Researcher: The target is a TlpA family protein disulfide reductase from Flavobacteriales, with this sequence: MIQTKLIISVFLSSLLTLSCSTNENKKANNPKDSETEVTSFERNPKDIVTVDDVKLEVYDFENFEPFTKQMDNKIHIINFWATWCIPCVKELPYFEQLSEKYPTVEILLVSMDFSTKIESDLIPFIQKNKLKSEVIMLHEPDGNSWIPKIDPNWSGAIPATIIYKNEKVKFYEQSFTFEELETEYLKFTK

The starting design is a 65-residue minibinder: QLDYQKNLLAFQYRQSKMASENGLDEQKEKFFEIMEEFDGSDESYKKLEDIDAEIEKAVEEKAKQ

Predicted structure:
């Protein structure tokens, strides 16, 4: 038996907003179109779950993979986490702190939470913790098909992080302090 | 024995790999169905434990051929 929550959202238009480059003081009550980062590729999520002002895109691996390969001259940090992962949750403030200190870094928080728990667990966690970095879900039941493609030495344990700029890539199977995270980030600014 | 709750994604990866490498198509399909419906309940963990045991038994039986 398949138990899937199907939530139909008409919200693909939020992927196309280019208006945020000139005026960053949007009203807080508006849809958070400015939280959806412009990507160098066309996004193709398999589902979008919306609760209040949170819009969570869900990806299979095929459509997630382009997030790891953007040739846009920006520093990207991709963090694999889940609400049930205590060390993941403890390090989230350091990614938020890094983004505040270095506004040009592109941070993507990839949730490995259960797809059955998006509305009950993941979205409430995002709201309660006031996460400002973009959050998506990766739902790919066949871990063998994708985990080695992220890094052939990755055990699949989380937290795990990719830092990349164009072709320069480093993978981290570890949790971070802010000092450790900042040190690694700065290696990509050179 | 690895605790499922400590590193569920790593466990999920190892099981998928083991089933695929041993041609255990039926068990692999059952595993994917369990993960599609997974909700962190005791029932979900029990189903995961049961399929894990089934896969390990099938791999052991193949090793004896």
């Amino acid at each position: 038996m398949i138990q899937t929550k199907l939530i139909i959202s008409v919200f693909l238009s939020s992927l196309l907003t280019l208006s945020c480059s000139t005026n960053e003081n949007k009203k807080a009550n508006n849809p958070k179109d400015s939280e959806t980062e412009v990507t160098s590729f066309e996004r193709n999520p398999k589902d979008i779950v919306t609760v209040d002002d949170v819009k969570l895109e869900v990806y299979d691996f095929e459509n997630f993979e382009p997030f790891t390969k953007q040739m846009d001259n920006k520093i990207h940090i991709i963090n694999f986490w889940a609400t049930w992962c205590i060390p993941c949750v403890k390090e989230l403030p350091y990614f938020e702190q890094l983004s505040e200190k270095y506004p040009t870094v592109e941070i993507l928080l990839v949730s490995m939470d259960f797809s059955t728990k998006i509305e009950s667990d993941l979205i409430p966690f995002i709201q309660k913790n006031k996460l400002k970095s973009e959050v998506i879900m990766l739902h790919e039941p066949d871990g063998n098909s994708w985990i080695p493609k992220i890094d052939p030495n990755w055990s699949g344990a989380i937290p795990a992080t990719i830092i990349y700029k164009n072709e320069k890539v480093k993978f981290y199977e570890q949790s971070f302090t802010f000092e450790e995270l900042e040190t690694e980030y700065l290696k990509f600014t050179k | 024995q690895l605790d499922y709750q400590k590193n569920l994604l790593a466990f999920q990866y190892r099981q998928s790999k083991m089933a695929s490498e041993n041609g255990l198509d039926e068990q692999k399909e059952k595993f994917f169905e369990i993960m599609e419906e997974f909700d962190g309940s005791d029932e979900s963990y029990k189903k995961l434990e049961d399929i894990d045991a089934e896969i390990e038994k099938a791999v052991e039986e193949k090793a004896k051929q």

Where does it sit?

Modeller: It covers several target loops and a short helical stretch. Binder L9 lies in a hydrophobic patch around target M112, W146, I147 and W154, while binder L8 meets target W84 and F114. Other contacts reach a more polar region around target H139, D142 and N144. All structures and binding changes here are computed predictions, unconfirmed by measurement.

Researcher: Binder Y13, in helix 2, rests against target N144, I147, P148 and S155. What does Y13→N do?

Modeller: It is predicted to destabilize the complex, so Y13 stays. The mutant has no reliable placement on the target. Asparagine is probably too small and polar to replace the ring.

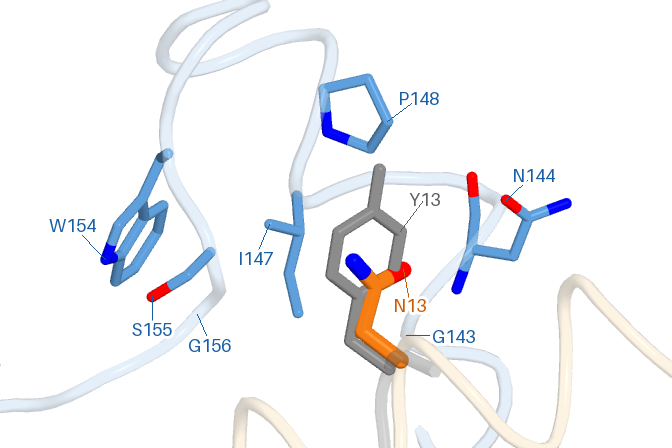
Y13→N, with the old side chain in gray, the new one in orange, and target residues including N144, I147 and P148 in blue. In every panel, a dashed line is a polar contact in that particular model; only those that persist from model to model count as bonds in the text.

Researcher: Binder G40, in a loop, only grazes target F114. What about G40→E?

Modeller: Predicted binding is stronger, and this becomes the running best. E40 lies against target F114 and forms a salt bridge with target K117, which also gains a hydrogen bond from the backbone of binder D39. These gains apparently outweigh the nearby negative charge of target D121.

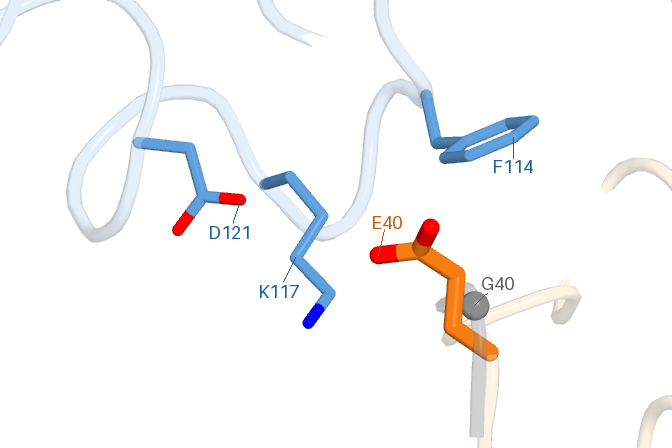
G40→E beside target F114, K117 and D121.

Researcher: Binder S16, in helix 2, hydrogen-bonds to target D142 and touches N144. How does S16→Y fare?

Modeller: Predicted affinity is much lower, and the substitution is dropped. No dependable bound structure emerges, but a bulky ring may not fit where the helix passes so close to the target.

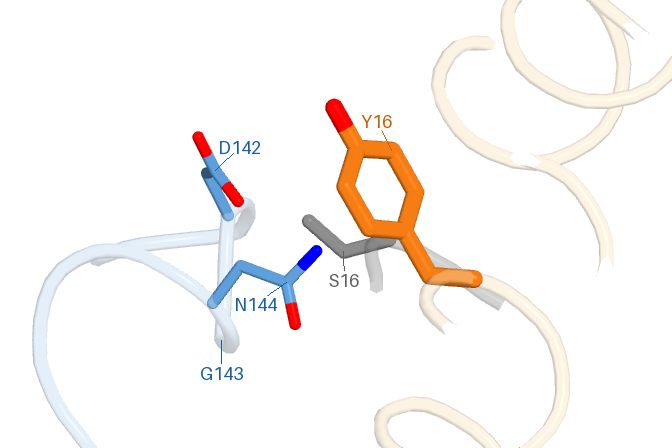
S16→Y with target D142, G143 and N144.

Researcher: And S16→T, replacing that same serine beside target D142 and N144?

Modeller: The predicted effect is positive, so T16 joins E40 in the running best. Threonine rests against target D142 and hydrogen-bonds to the N144 backbone instead, while binder Y13 loses a contact with target G143. The added methyl likely improves the fit while keeping a small side chain with a hydroxyl.

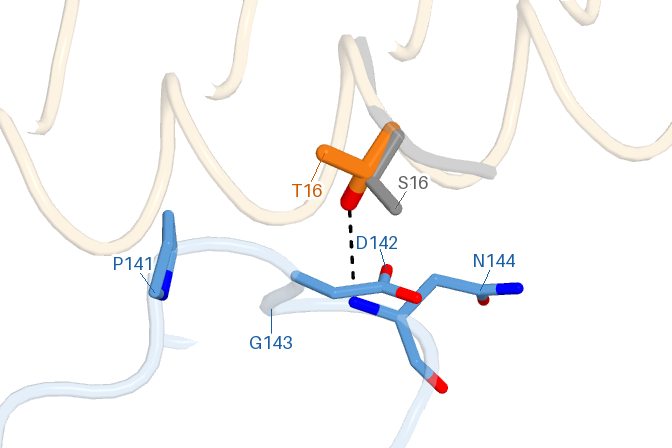
S16→T against target P141 through N144.

Researcher: Binder E40 contacts target F114 and pairs with K117, close to D121. What happens with E40→V?

Modeller: It is predicted to destabilize the complex greatly, and E40 is kept. The mutant cannot be placed with confidence. Valine cannot form the salt bridge, but neither can the original glycine, so its branched shape may also suit this loop poorly.

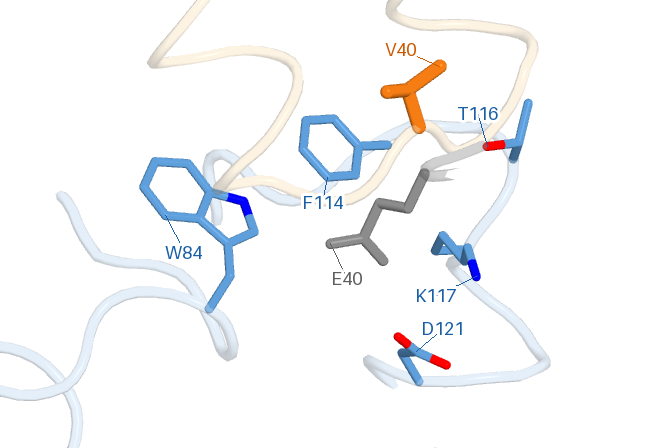
E40→V, laid onto the earlier design's pose, near target F114, K117 and D121.

Researcher: Binder L9, in helix 2, nestles among target M112, W146, I147, W154 and G156. What does L9→M give?

Modeller: Weaker predicted binding, so leucine stays. Methionine keeps the hydrophobic partners but loses target G156. Binder T16 loses its bond to the target N144 backbone and binder E36 its packing against target H139, though binder Y13 regains target G143. The longer chain may shift how the binder seats.

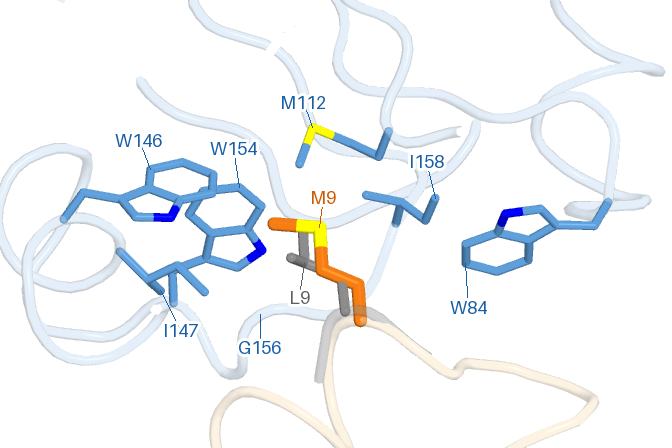
L9→M among target M112, W146, I147, W154 and G156.

Researcher: Binder T16 touches target D142 and bonds to the N144 backbone. What about T16→H?

Modeller: The predicted effect is strongly negative, and T16 remains. The bound arrangement is uncertain, as with tyrosine, which suggests this position has too little room for a ring.

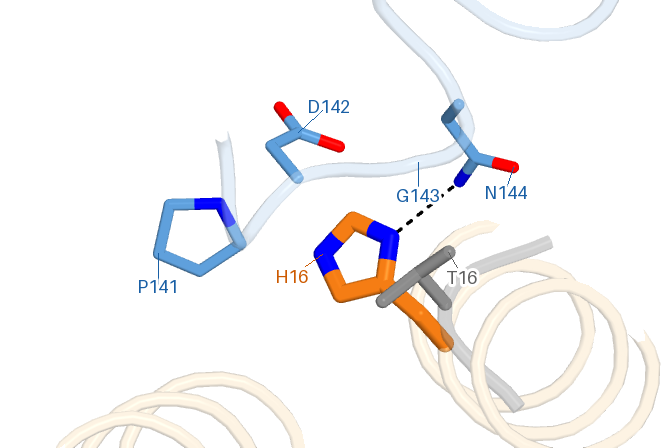
T16→H next to target P141 through N144.

Researcher: Back at binder E40, with its contact to target F114 and salt bridge to K117, how does E40→N do?

Modeller: Predicted affinity is lower, so glutamate stays. Asparagine still touches target F114, but the salt bridge disappears, along with the bond from the binder D39 backbone to target K117. Polarity alone seems a poor replacement for glutamate's charge and reach.

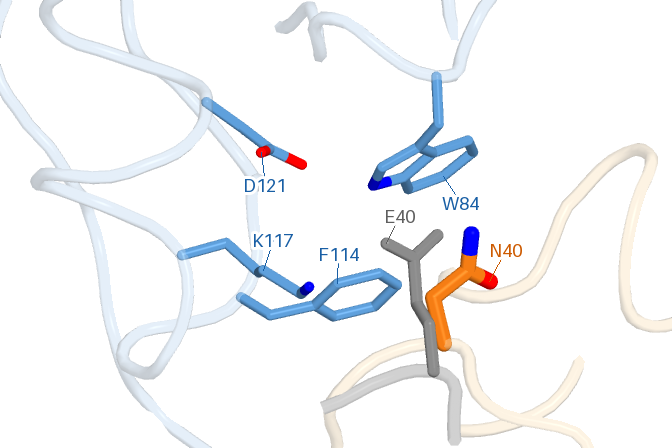
E40→N with target F114, K117 and D121.

Researcher: Binder F32, in helix 3, leans on target P141 and D142. What follows from F32→Y?

Modeller: It is predicted to destabilize the complex and is not kept. Tyrosine retains both contacts and adds a hydrogen bond to target D142, so the contacts do not explain the result.

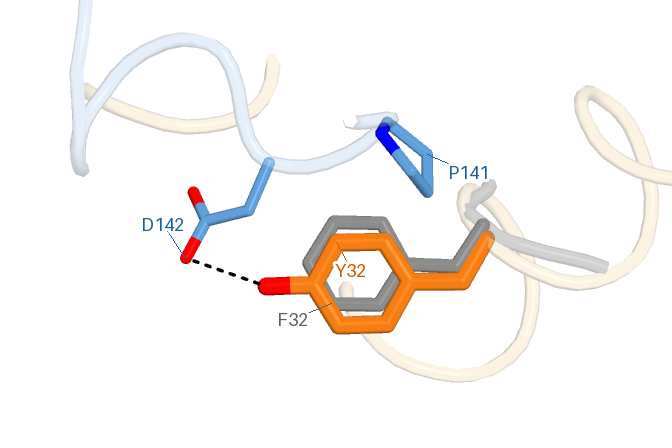
F32→Y beside target P141 and D142.

Researcher: Binder Y13 still spans target N144, I147, P148 and S155. What about Y13→S?

Modeller: Predicted binding is far weaker, and tyrosine stays. Serine reaches only target I147. Together with the asparagine mutant, this suggests that the surface needs a broad side chain to cover it.

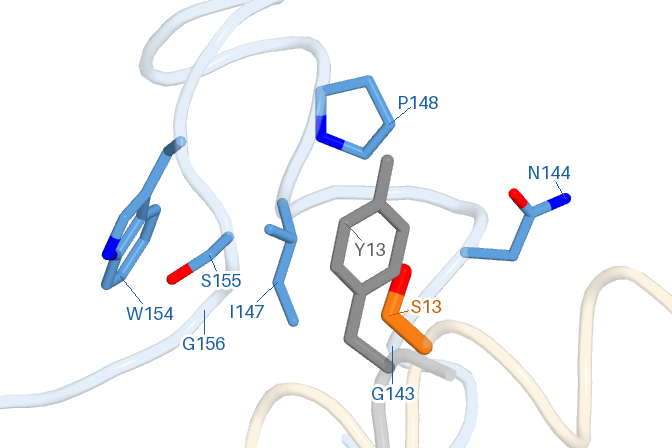
Y13→S facing target N144, I147, P148 and S155.

Researcher: Binder Q12, in helix 2, just brushes target P141. What does Q12→N do?

Modeller: It is predicted to stabilize the complex, and N12 enters the running best. Asparagine hydrogen-bonds to the target backbone at P141 and G143. Being one methylene shorter probably puts its amide at a suitable distance from those groups.

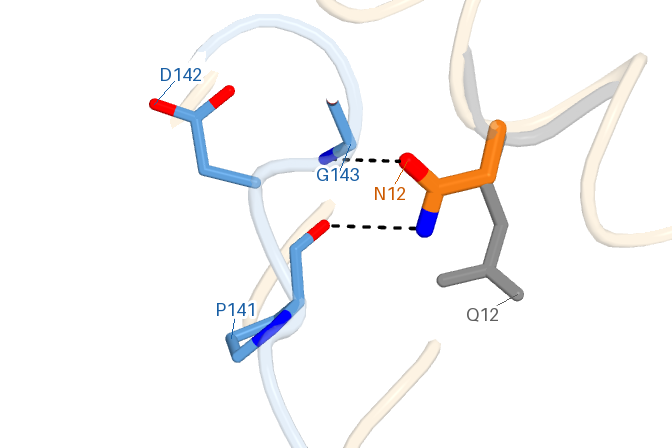
Q12→N near target P141, D142 and G143.

Researcher: The next mutant combines A10→V, Y13→K and F38→Y. Binder A10, in helix 2, touches target G156 and A157, with a backbone-to-backbone hydrogen bond to G156. Binder Y13 covers the surface around target I147. Binder F38, in a loop, touches target F114 and bonds through its backbone to T116. What is the outcome?

Modeller: The predicted effect is negative, and none is carried forward. V10 keeps its packing but loses the backbone bond. K13 retains only target I147 and adds a bond to the W154 backbone, while Y38 keeps the old contacts. The losses at positions 10 and 13 are plausible causes, but cannot be separated here.

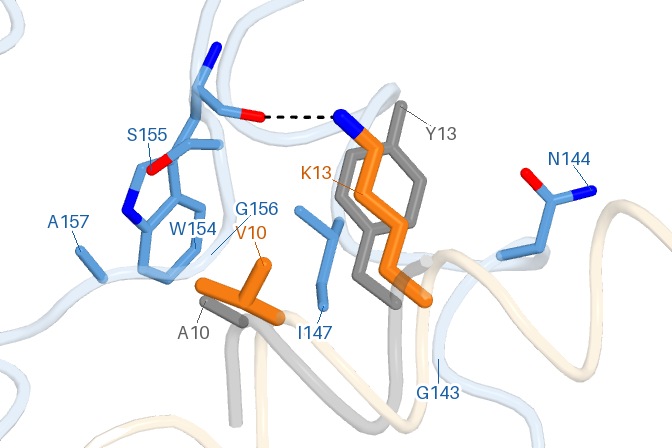
Y13→K and A10→V with target I147, W154, G156 and A157.

Researcher: Binder E37, in helix 3, makes only slight contact with target T116. And E37→H?

Modeller: Predicted affinity is about the same, so the running best keeps E37. Histidine also just skims target T116, suggesting that this position contributes little.

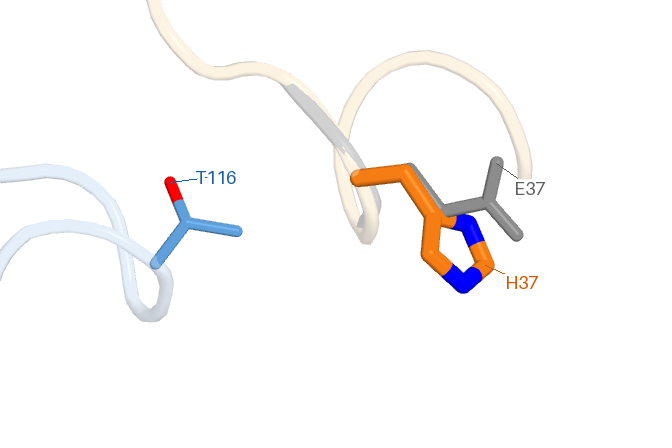
E37→H beside target T116.

Researcher: What about A10→I alone, where the binder's alanine touches target G156 and A157 and bonds to the G156 backbone?

Modeller: Predicted binding is weaker, and alanine stays. Like valine, isoleucine keeps the packing but loses the hydrogen bond. A larger, branched side chain probably holds the two backbones apart.

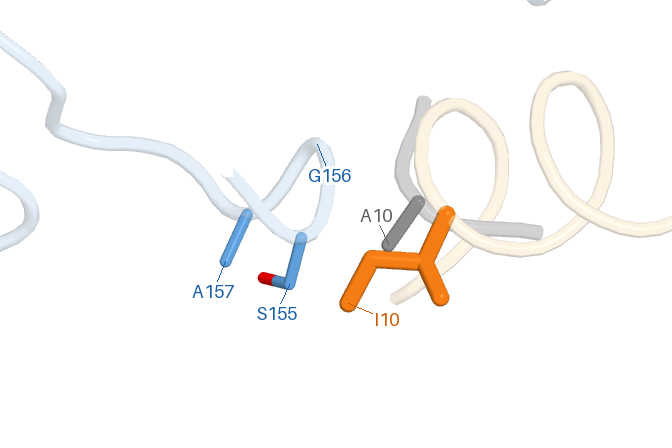
A10→I against target S155, G156 and A157.

Researcher: Now take L8→M, S20→T and F32→V together. In helix 2, binder L8 contacts target W84 and F114, and binder S20 hardly reaches target N144. Binder F32 sits on target P141 and D142. How does this mutant fare?

Modeller: Predicted affinity is higher, and all three join the running best. Each new residue keeps its predecessor's partners. Elsewhere, binder K28 gains a salt bridge with target D142, and binder D39 and E40 gain packing against target T116 and K117, respectively. The binder may settle more closely, but no single substitution can take the credit.

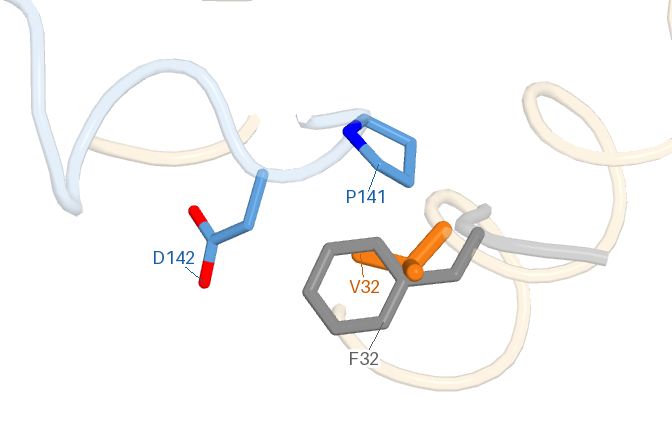
F32→V with target P141 and D142.

Researcher: Another mutant has N7→L, E36→D and F38→L. Binder N7, in a loop, touches target A157 and bonds to the I158 backbone. Binder E36, in helix 3, bonds to target H139, and binder F38 meets target F114 and T116. What is predicted?

Modeller: The predicted effect is strongly negative, so the running best stands. There is no trustworthy pose to inspect. Leucine cannot make asparagine's side-chain hydrogen bond at position 7, and offers less surface than phenylalanine at 38, but the cause remains unresolved.

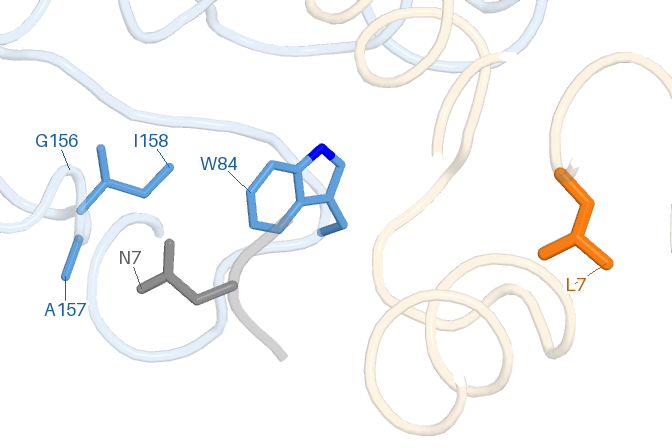
N7→L, laid onto the earlier design's pose, near target W84, A157 and I158.

Researcher: What about D3→E, Q5→M and E36→D? In helix 1, binder D3 has no lasting target contact and Q5 only grazes target W84. Binder E36 has its bond to target H139.

Modeller: Predicted binding is essentially unchanged, and none is adopted. Neither E3 nor M5 holds a contact with the target. D36 keeps the bond to target H139 and touches P141. Aspartate thus seems tolerated, which points toward N7→L, F38→L or both as the trouble in the previous mutant.

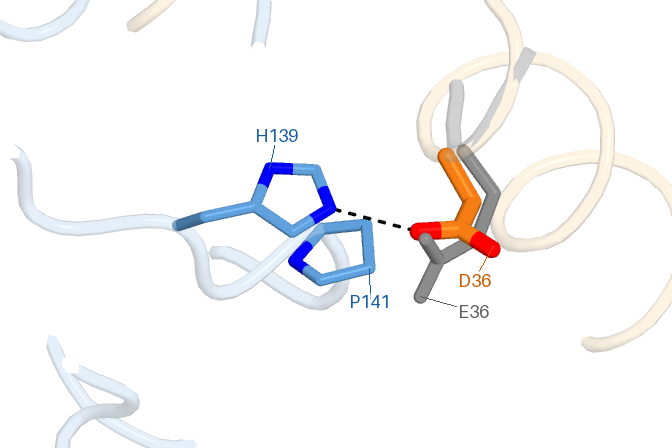
E36→D beside target H139 and P141.

Researcher: Which design is best overall?

Modeller: The one carrying L8→M, Q12→N, S16→T, S20→T, F32→V and G40→E. Its predicted binding is far stronger than the starting design's, and its interface is modelled with confidence. Its sequence is: QLDYQKNMLAFNYRQTKMATENGLDEQKEKFVEIMEEFDESDESYKKLEDIDAEIEKAVEEKAKQ

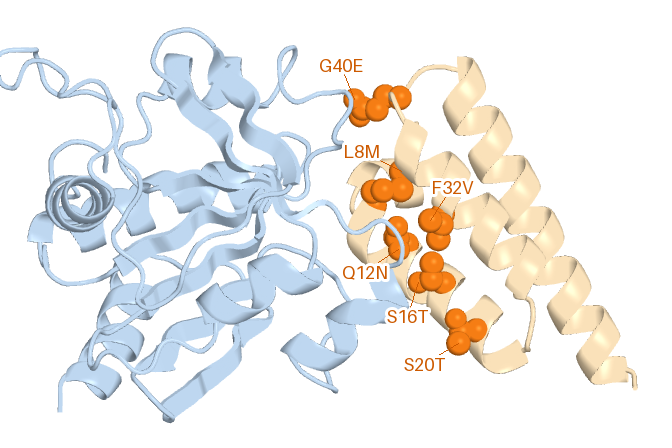
The whole final complex, with the target in pale blue, the binder in pale orange, and side chains that differ from the start as orange spheres.

Researcher: What does this target want from a binder?

Modeller: Along binder helix 2, the predictions favor leucine at 9 for the hydrophobic patch and a broad ring, here tyrosine, at 13 over target I147 and P148. Near the target backbone they favor compact residues: alanine at 10 against target G156, asparagine at 12 bonding to target P141 and G143, and threonine at 16 bonding to target N144. In the loop, they favor glutamate at 40 to pair with target K117.

The modelled interface also uses binder N7 and E36 for hydrogen bonds, K28 for a salt bridge, and M8, V32 and F38 for nonpolar packing, though their individual contributions are not isolated.

The predictions argue against rings at 16, bulky branched residues at 10, small polar residues at 13, methionine at 9, tyrosine at 32 and giving up the negative charge at 40.